Client: How does a small protein grip a site that mixes exposed hydrophobic side chains with charges of both signs? My target is a Pasteurellaceae phage protein, possibly a single domain of it, and the binder is an 88-residue minibinder.

Target: MYQIRIKHQNGKIEMLTAESQESALAKAQQIKARHDCIIAINPTSKTICELVFVYSNGEQEDVGEYYSLKDAIKAKEQAKNRIGKADILGRVLSAVSIIKKDCL

Starting binder: MKLWSGEEEPSSIVPLNEKIKVGNLIVNILEVRRRLDKRRNEYEVIVKIEFNYGGRPEIVHKLFRVPKGEDMEKIVERKVEEFIRELQ

Here is the predicted structure of the unmutated complex.
Amino acid sequence: MYQIRIKHQNGKIEMLTAESQESALAKAQQIKARHDCIIAINPTSKTICELVFVYSNGEQEDVGEYYSLKDAIKAKEQAKNRIGKADILGRVLSAVSIIKKDCL
Amino acid sequence: MKLWSGEEEPSSIVPLNEKIKVGNLIVNILEVRRRLDKRRNEYEVIVKIEFNYGGRPEIVHKLFRVPKGEDMEKIVERKVEEFIRELQ
């Protein structure tokens, strides 16, 4: 569950919800396309999953935060086709890992 | 750029789609994610950016920390500029 908070140019705040991070971002993009506003998407879950890229040289990079294991797994699966390929900095991706944190 | 401010939300995702020019590249700042780390009195920040590099669209995430009370918008822009200049 995600809360979408929209601050309009006149200072009014509108609130929407979405069931997934992807849906929340899609709704936010649609609204920003039609209105001059600031949008914040706030997860209601206390679960934090970090997506970590592990490179063949031993370097690691946090590349995303997800607020459910389901969303983190989806992002990991989408990233798997990059394993074995160099990134823009020339680093070869060796693995994609999810680190679950218990706090929020 | 304008980011949502508020201490009652420990985590937020702010979709932006704001373009900045850094040297010869136009960089679209797609979103800023931040999480308050109360122990350190800092935000952990992930900025998602999009730009064309070598004829290909690239999407990159940059992670950094911003002390609470600092100008988040200015620091985000600076970090993006620093990264892009390192590519060039």

Consultant: It has to cover the nonpolar patches while satisfying the polar groups between them. Here the binder's first strand hydrogen-bonds to the target strand around I41, binder W4 lies against target residues 5–7 and 38–40, and later binder strands face target E65 and I88. Every structure and outcome here is a computed prediction, not a lab measurement.

Client: The first candidate is E9->L/E44->F. Binder E9 forms a salt bridge with target R5 and touches N42, while binder E44 sits near target E50 and E65. Improvement or regression?

Consultant: A predicted improvement, and both mutations stay. L9 gives up the salt bridge but still rests on target R5 and N42, and F44 lies against E65. Removing an acid from an acidic neighbourhood probably helps, though the mutations' shares can't be separated.

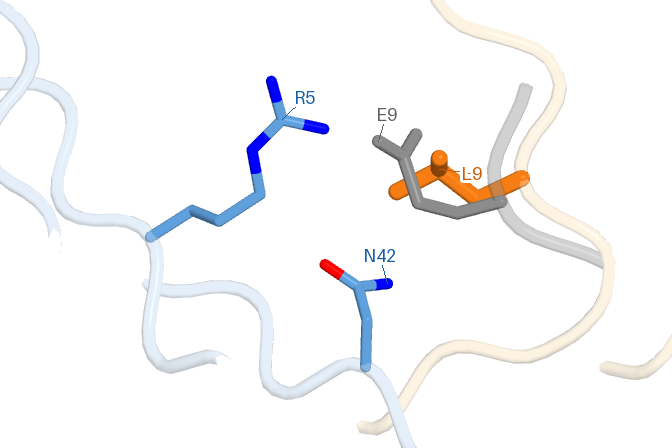
E9->L beside target R5 and N42, with the old side chain gray, the new one orange and target residues blue. Here and below, any dashes link polar atoms that lie close in one sampled model; a bond that most other predictions lack is treated as absent in the text.

Client: Binder S11, in the first strand, touches target P43 and Y67, and its backbone hydrogen-bonds to N42. Does S11->T tighten or loosen the complex?

Consultant: It tightens the modelled complex and is carried forward. T11 keeps the contacts with target P43 and Y67, although the hydrogen bond drops out. Threonine's branched shape suits strands, and its extra methyl may improve the fit.

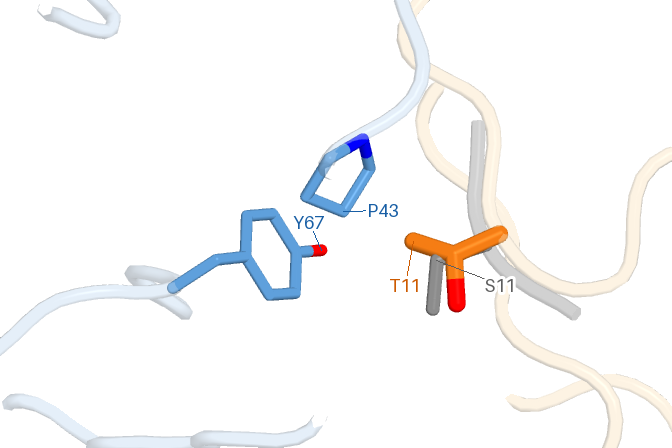
S11->T beside target P43 and Y67.

Client: How does T11->S/I13->Y look? Besides undoing that threonine, it replaces binder I13, which touches target Q21 and I41 and pairs with I41 backbone to backbone.

Consultant: Very poor in the prediction, with no reliable placement on the target. Tyrosine may be too bulky there, but the favourable threonine is lost too.

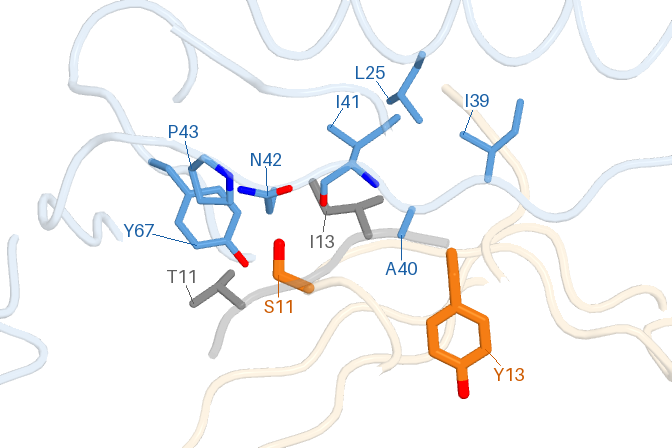
T11->S/I13->Y laid onto the earlier pose, near target I41, P43 and Y67.

Client: And T11->N/S12->N? Binder T11 rests on target P43 and Y67, while S12 only grazes A40 and I41.

Consultant: A large predicted regression from the best design so far, and the binding mode becomes uncertain. Asparagine generally suits strands poorly, so an adjacent pair could unsettle this one.

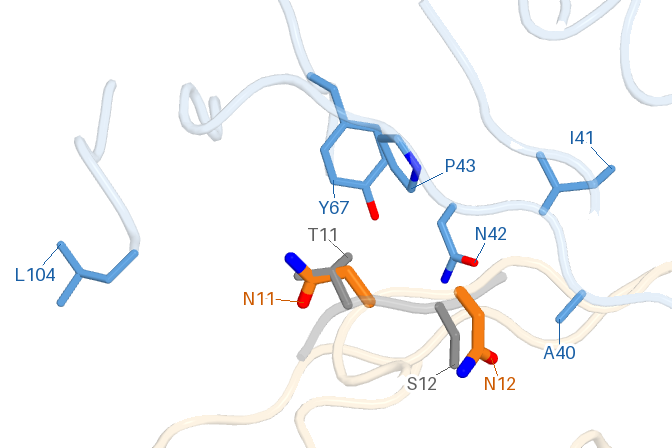
T11->N/S12->N near target A40, I41, N42, P43 and Y67.

Client: What does T11->S/F44->E do to the complex? Binder T11 meets target P43 and Y67, and F44 meets E65.

Consultant: It loosens it greatly in the model. S11 regains the backbone hydrogen bond to target N42, but E44 again sits by E50 and E65, and binder R35 loses contact with E65. Charge repulsion and the missing methyl may both contribute.

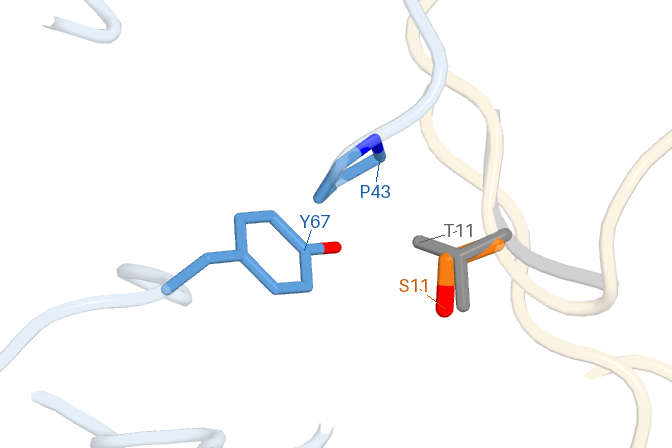
T11->S beside target P43 and Y67.

Client: How about S5->G/L87->T? Binder S5, in a loop, just brushes target K7, and L87, in the helix, leans on target I88.

Consultant: Predicted binding deteriorates sharply, and no convincing arrangement emerges. Threonine offers target I88 less hydrophobic surface, and glycine may slacken the loop beside binder W4. Either could be responsible.

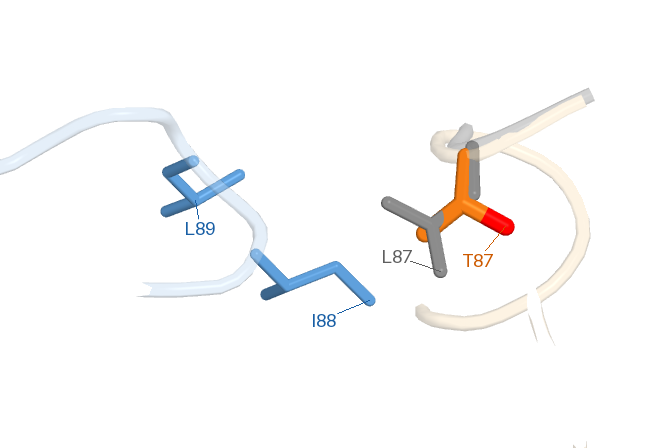
L87->T laid onto the earlier pose, beside target I88 and L89.

Client: With L3->T/R56->L, binder L3 hardly reaches target I38, and R56 has no lasting target contact. Better or worse?

Consultant: Far worse in the prediction, with the binder's position unresolved. Such marginal contacts don't explain it.

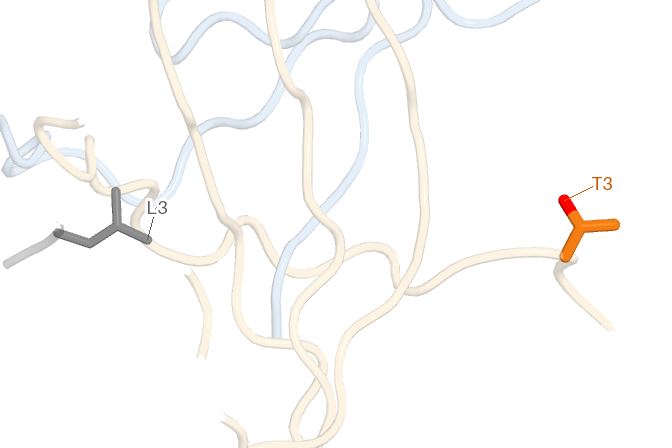
L3->T laid onto the earlier pose, with no target residue close enough to draw.

Client: Is the complex tighter or looser with I13->L/F51->L? Binder I13 sits on target Q21 and I41, and F51 on I88.

Consultant: Much looser, as modelled, with no dependable docking. Leucine branches differently from isoleucine and covers less than phenylalanine, so shape may matter at either spot.

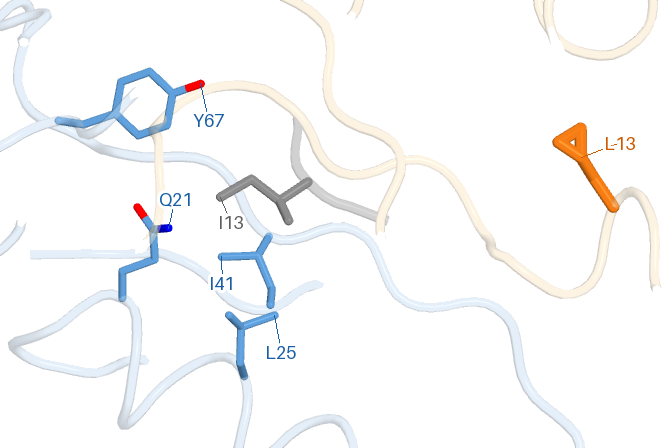
I13->L laid onto the earlier pose, among target Q21, L25, I41 and Y67.

Client: How does F44->L look alone? The binder's ring currently lies against target E65.

Consultant: Very poor: the prediction no longer settles on a pose. Leucine is uncharged too, so removing the acid is evidently not the whole story. The flat ring may fit here in a way leucine cannot.

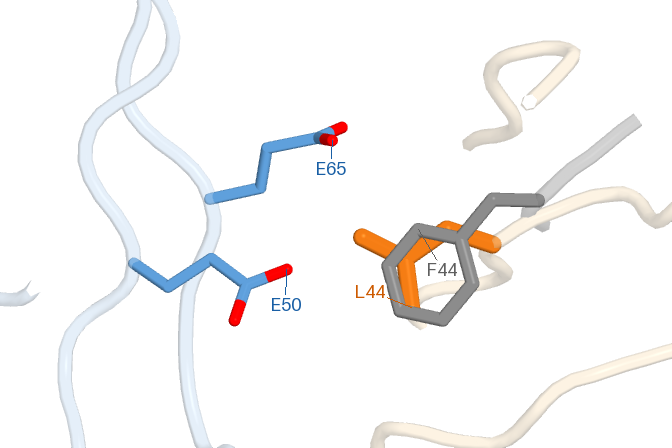
F44->L near target E50 and E65.

Client: Next is L3->I/L16->A/E31->A/F44->M. Binder L3, L16 and E31 only skim target I38, K32 and L25 respectively, and F44 contacts E65. Improvement or regression?

Consultant: A large predicted regression, without a trustworthy complex. Losing the ring is a suspect, given the leucine result, but the other mutations cloud that inference.

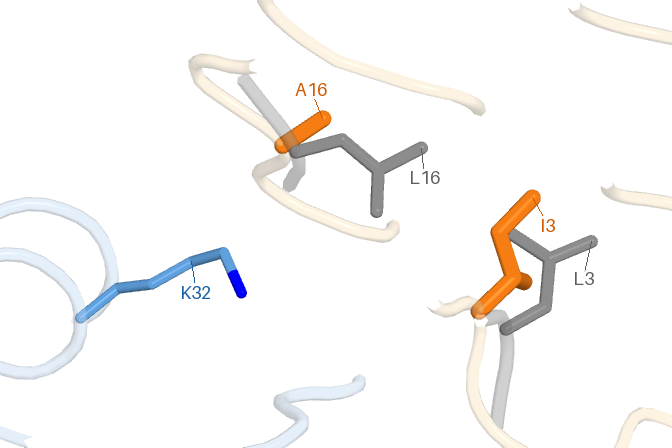
L3->I and L16->A, with target K32.

Client: What about the grip with S12->V/L63->R? Binder S12 grazes target A40 and I41, and L63 touches D62.

Consultant: The modelled grip is about the same, so neither is kept. V12 settles on target A40 and R63 forms a salt bridge with D62, but binder V14 loses target A40 and binder R35 loses E65. The gains and losses may cancel.

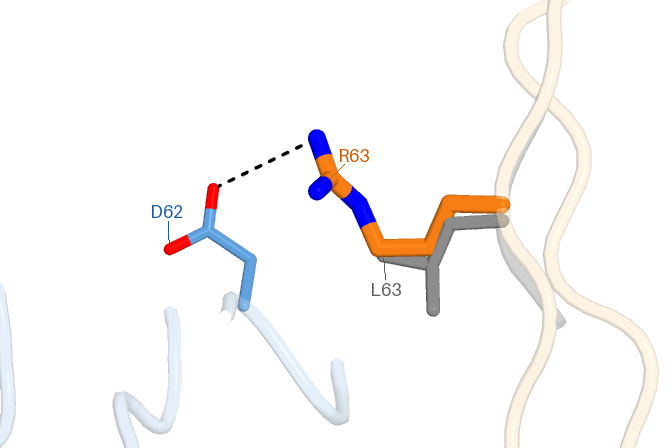
L63->R beside target D62.

Client: How does E7->R/S12->N look? Binder E7, in a loop, forms a salt bridge with target R5, and S12 is still at the edge of A40 and I41.

Consultant: Expected binding falls steeply, and the pose is uncertain. Arginine would turn attraction to target R5 into repulsion. However, binder N12 also appeared in an earlier poor candidate and may share the blame.

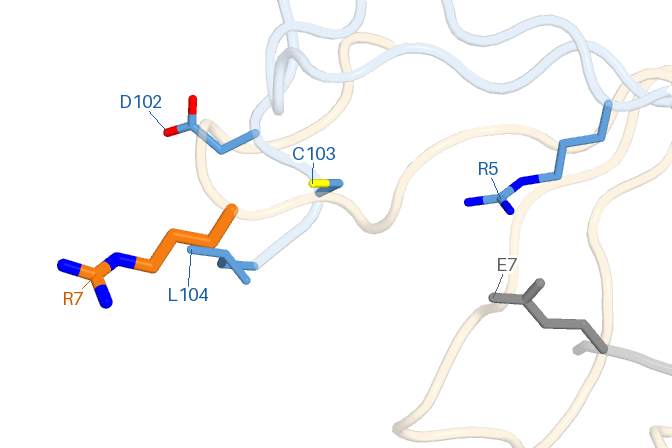
E7->R laid onto the earlier pose, near target R5, D102 and L104.

Client: Is L9->V/H61->L a step up or down? Binder L9 rests on target R5 and N42, and H61 makes glancing contact with V63.

Consultant: A predicted step down, though a less drastic one. V9 keeps the same partners and L61 now sits against target V63, so the contacts give no clear explanation. Perhaps the shorter valine covers R5 less well.

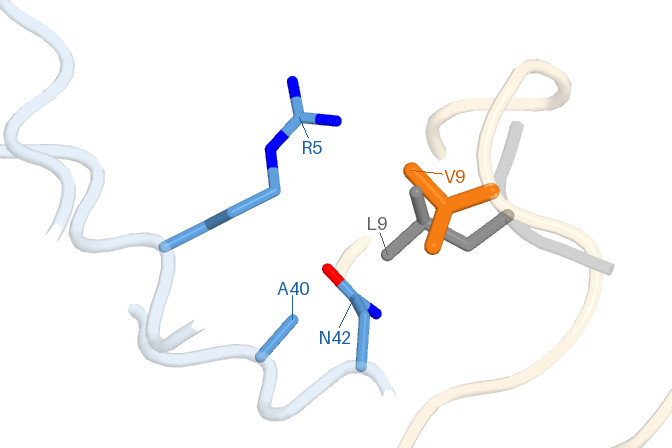
L9->V near target R5, A40 and N42.

Client: Does L9->Y/E31->Y/F44->S/D71->S tighten or loosen things? Binder L9 lies on target R5 and N42, E31 skims L25, F44 touches E65, and D71 has no steady partner.

Consultant: It tightens the computed complex and becomes the best design so far. Y9 keeps target R5 and N42, Y31 rests on L25, and binder T11 and S12 both hydrogen-bond to N42. Neither new serine holds a target contact. The tyrosines may add enough coverage to offset the lost phenylalanine, but no mutation is isolated.

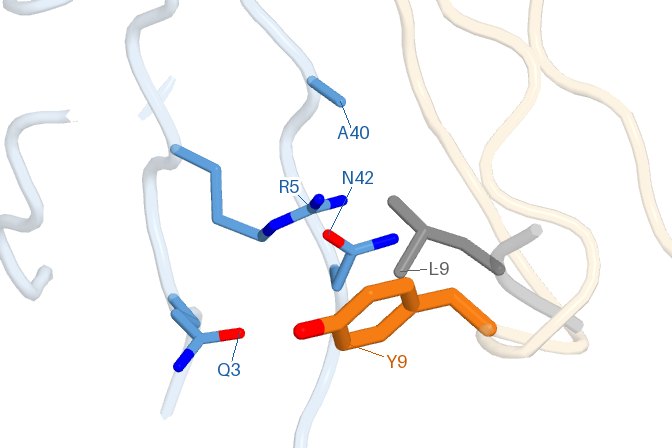
L9->Y near target Q3, R5, A40 and N42.

Client: How does R33->S/S44->F look? Binder R33 now forms a salt bridge with target E65 and a hydrogen bond with Y67, while S44 makes no steady contact.

Consultant: Promising: predicted binding improves, and both are carried forward. S33 keeps a hydrogen bond to target Y67, F44 returns to E65, and binder I13 gains contact with Y67. The ring may more than repay the lost salt bridge, or the smaller serine may let its neighbours settle closer.

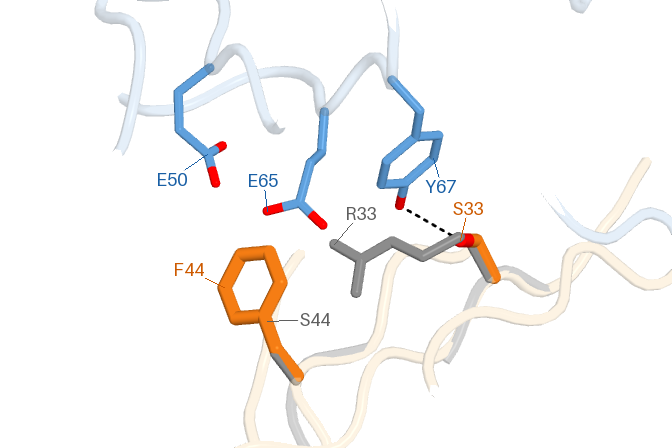
R33->S/S44->F near target E50, E65 and Y67.

Client: Is G6->Q an improvement or a regression? That binder loop glycine has no persistent target contact.

Consultant: Neither; it is predicted to perform on par, and glycine stays. Glutamine finds no partner either, which probably explains the indifference.

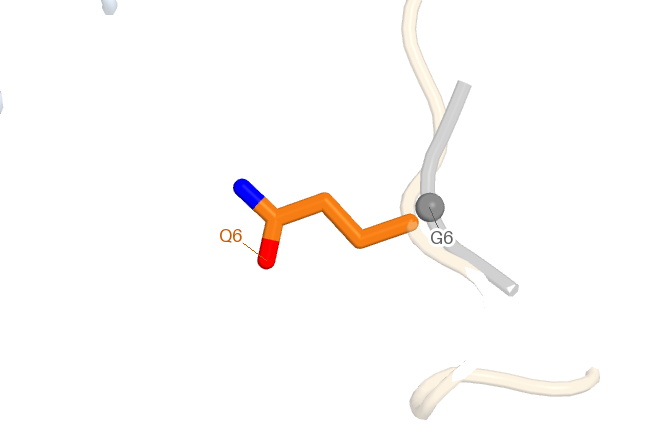
G6->Q, with no target residue close enough to draw.

Client: What happens to the complex with Y9->F/T11->E/I46->V/E58->L? Binder Y9 touches target R5 and N42, T11 meets N42, P43 and Y67, I46 covers G64 and E65, and E58 touches I88.

Consultant: It loosens greatly in the model. F9, E11 and L58 keep their predecessors' partners, but V46 loses hold of the target. Binder S12 also loses its hydrogen bond to target N42, and binder R35 its contact with E65. The shorter valine and a charge beside target P43 are both plausible causes.

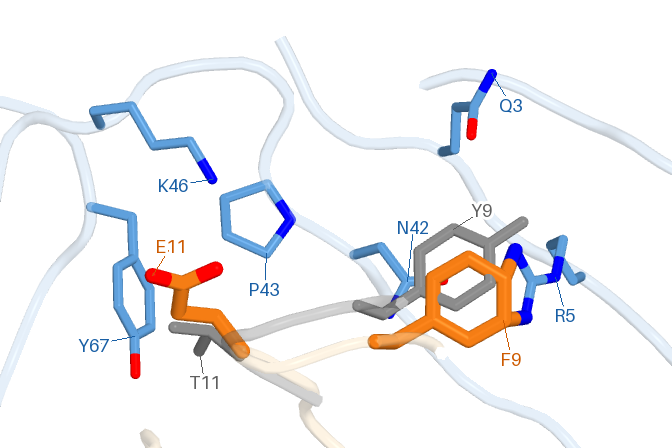
T11->E and Y9->F near target R5, N42, P43 and Y67.

Client: Which design comes out best overall?

Consultant: The one produced by R33->S/S44->F. Relative to the start it carries E9->Y/S11->T/E31->Y/R33->S/E44->F/D71->S, and it is predicted to bind far better, with a confidently modelled interface.

Final binder: MKLWSGEEYPTSIVPLNEKIKVGNLIVNILYVSRRLDKRRNEYFVIVKIEFNYGGRPEIVHKLFRVPKGESMEKIVERKVEEFIRELQ

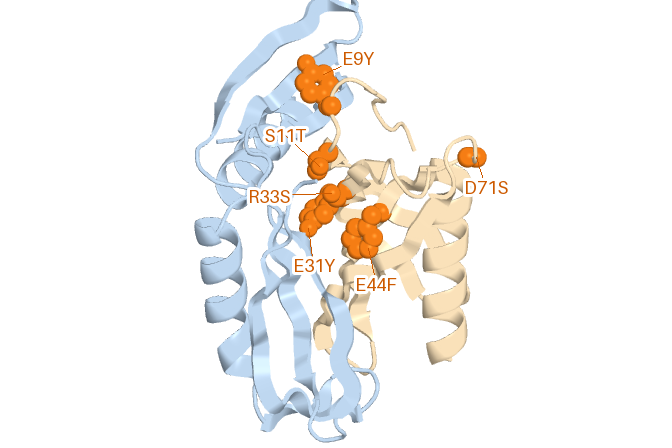
The final complex, with the target pale blue, the binder pale orange and side chains that differ from the start as orange spheres.

Client: So what does this target want from a binder?

Consultant: The predictions favor a well-fitted first strand, with threonine at binder 11 against target P43 and Y67, and I13 paired with target I41. Around it, the best design has W4 and P15 against target I39, tyrosine at 9 over R5 and N42, and tyrosine at 31 on L25, although the tyrosines are only assessed together.

Facing target E65, they favor phenylalanine at binder 44, with I46 alongside and R35 supplying the salt bridge. Serine at 33 suffices to hydrogen-bond to target Y67, and binder F51, Y53 and L87 give target I88 hydrophobic cover.

They disfavor leucine at binder 44 most clearly. Combined mutations also argue against an acid there, a positive charge at 7, asparagines in the first strand, and smaller side chains against target I88. An added salt bridge does not guarantee better predicted binding, and how the side chains fit appears to matter more.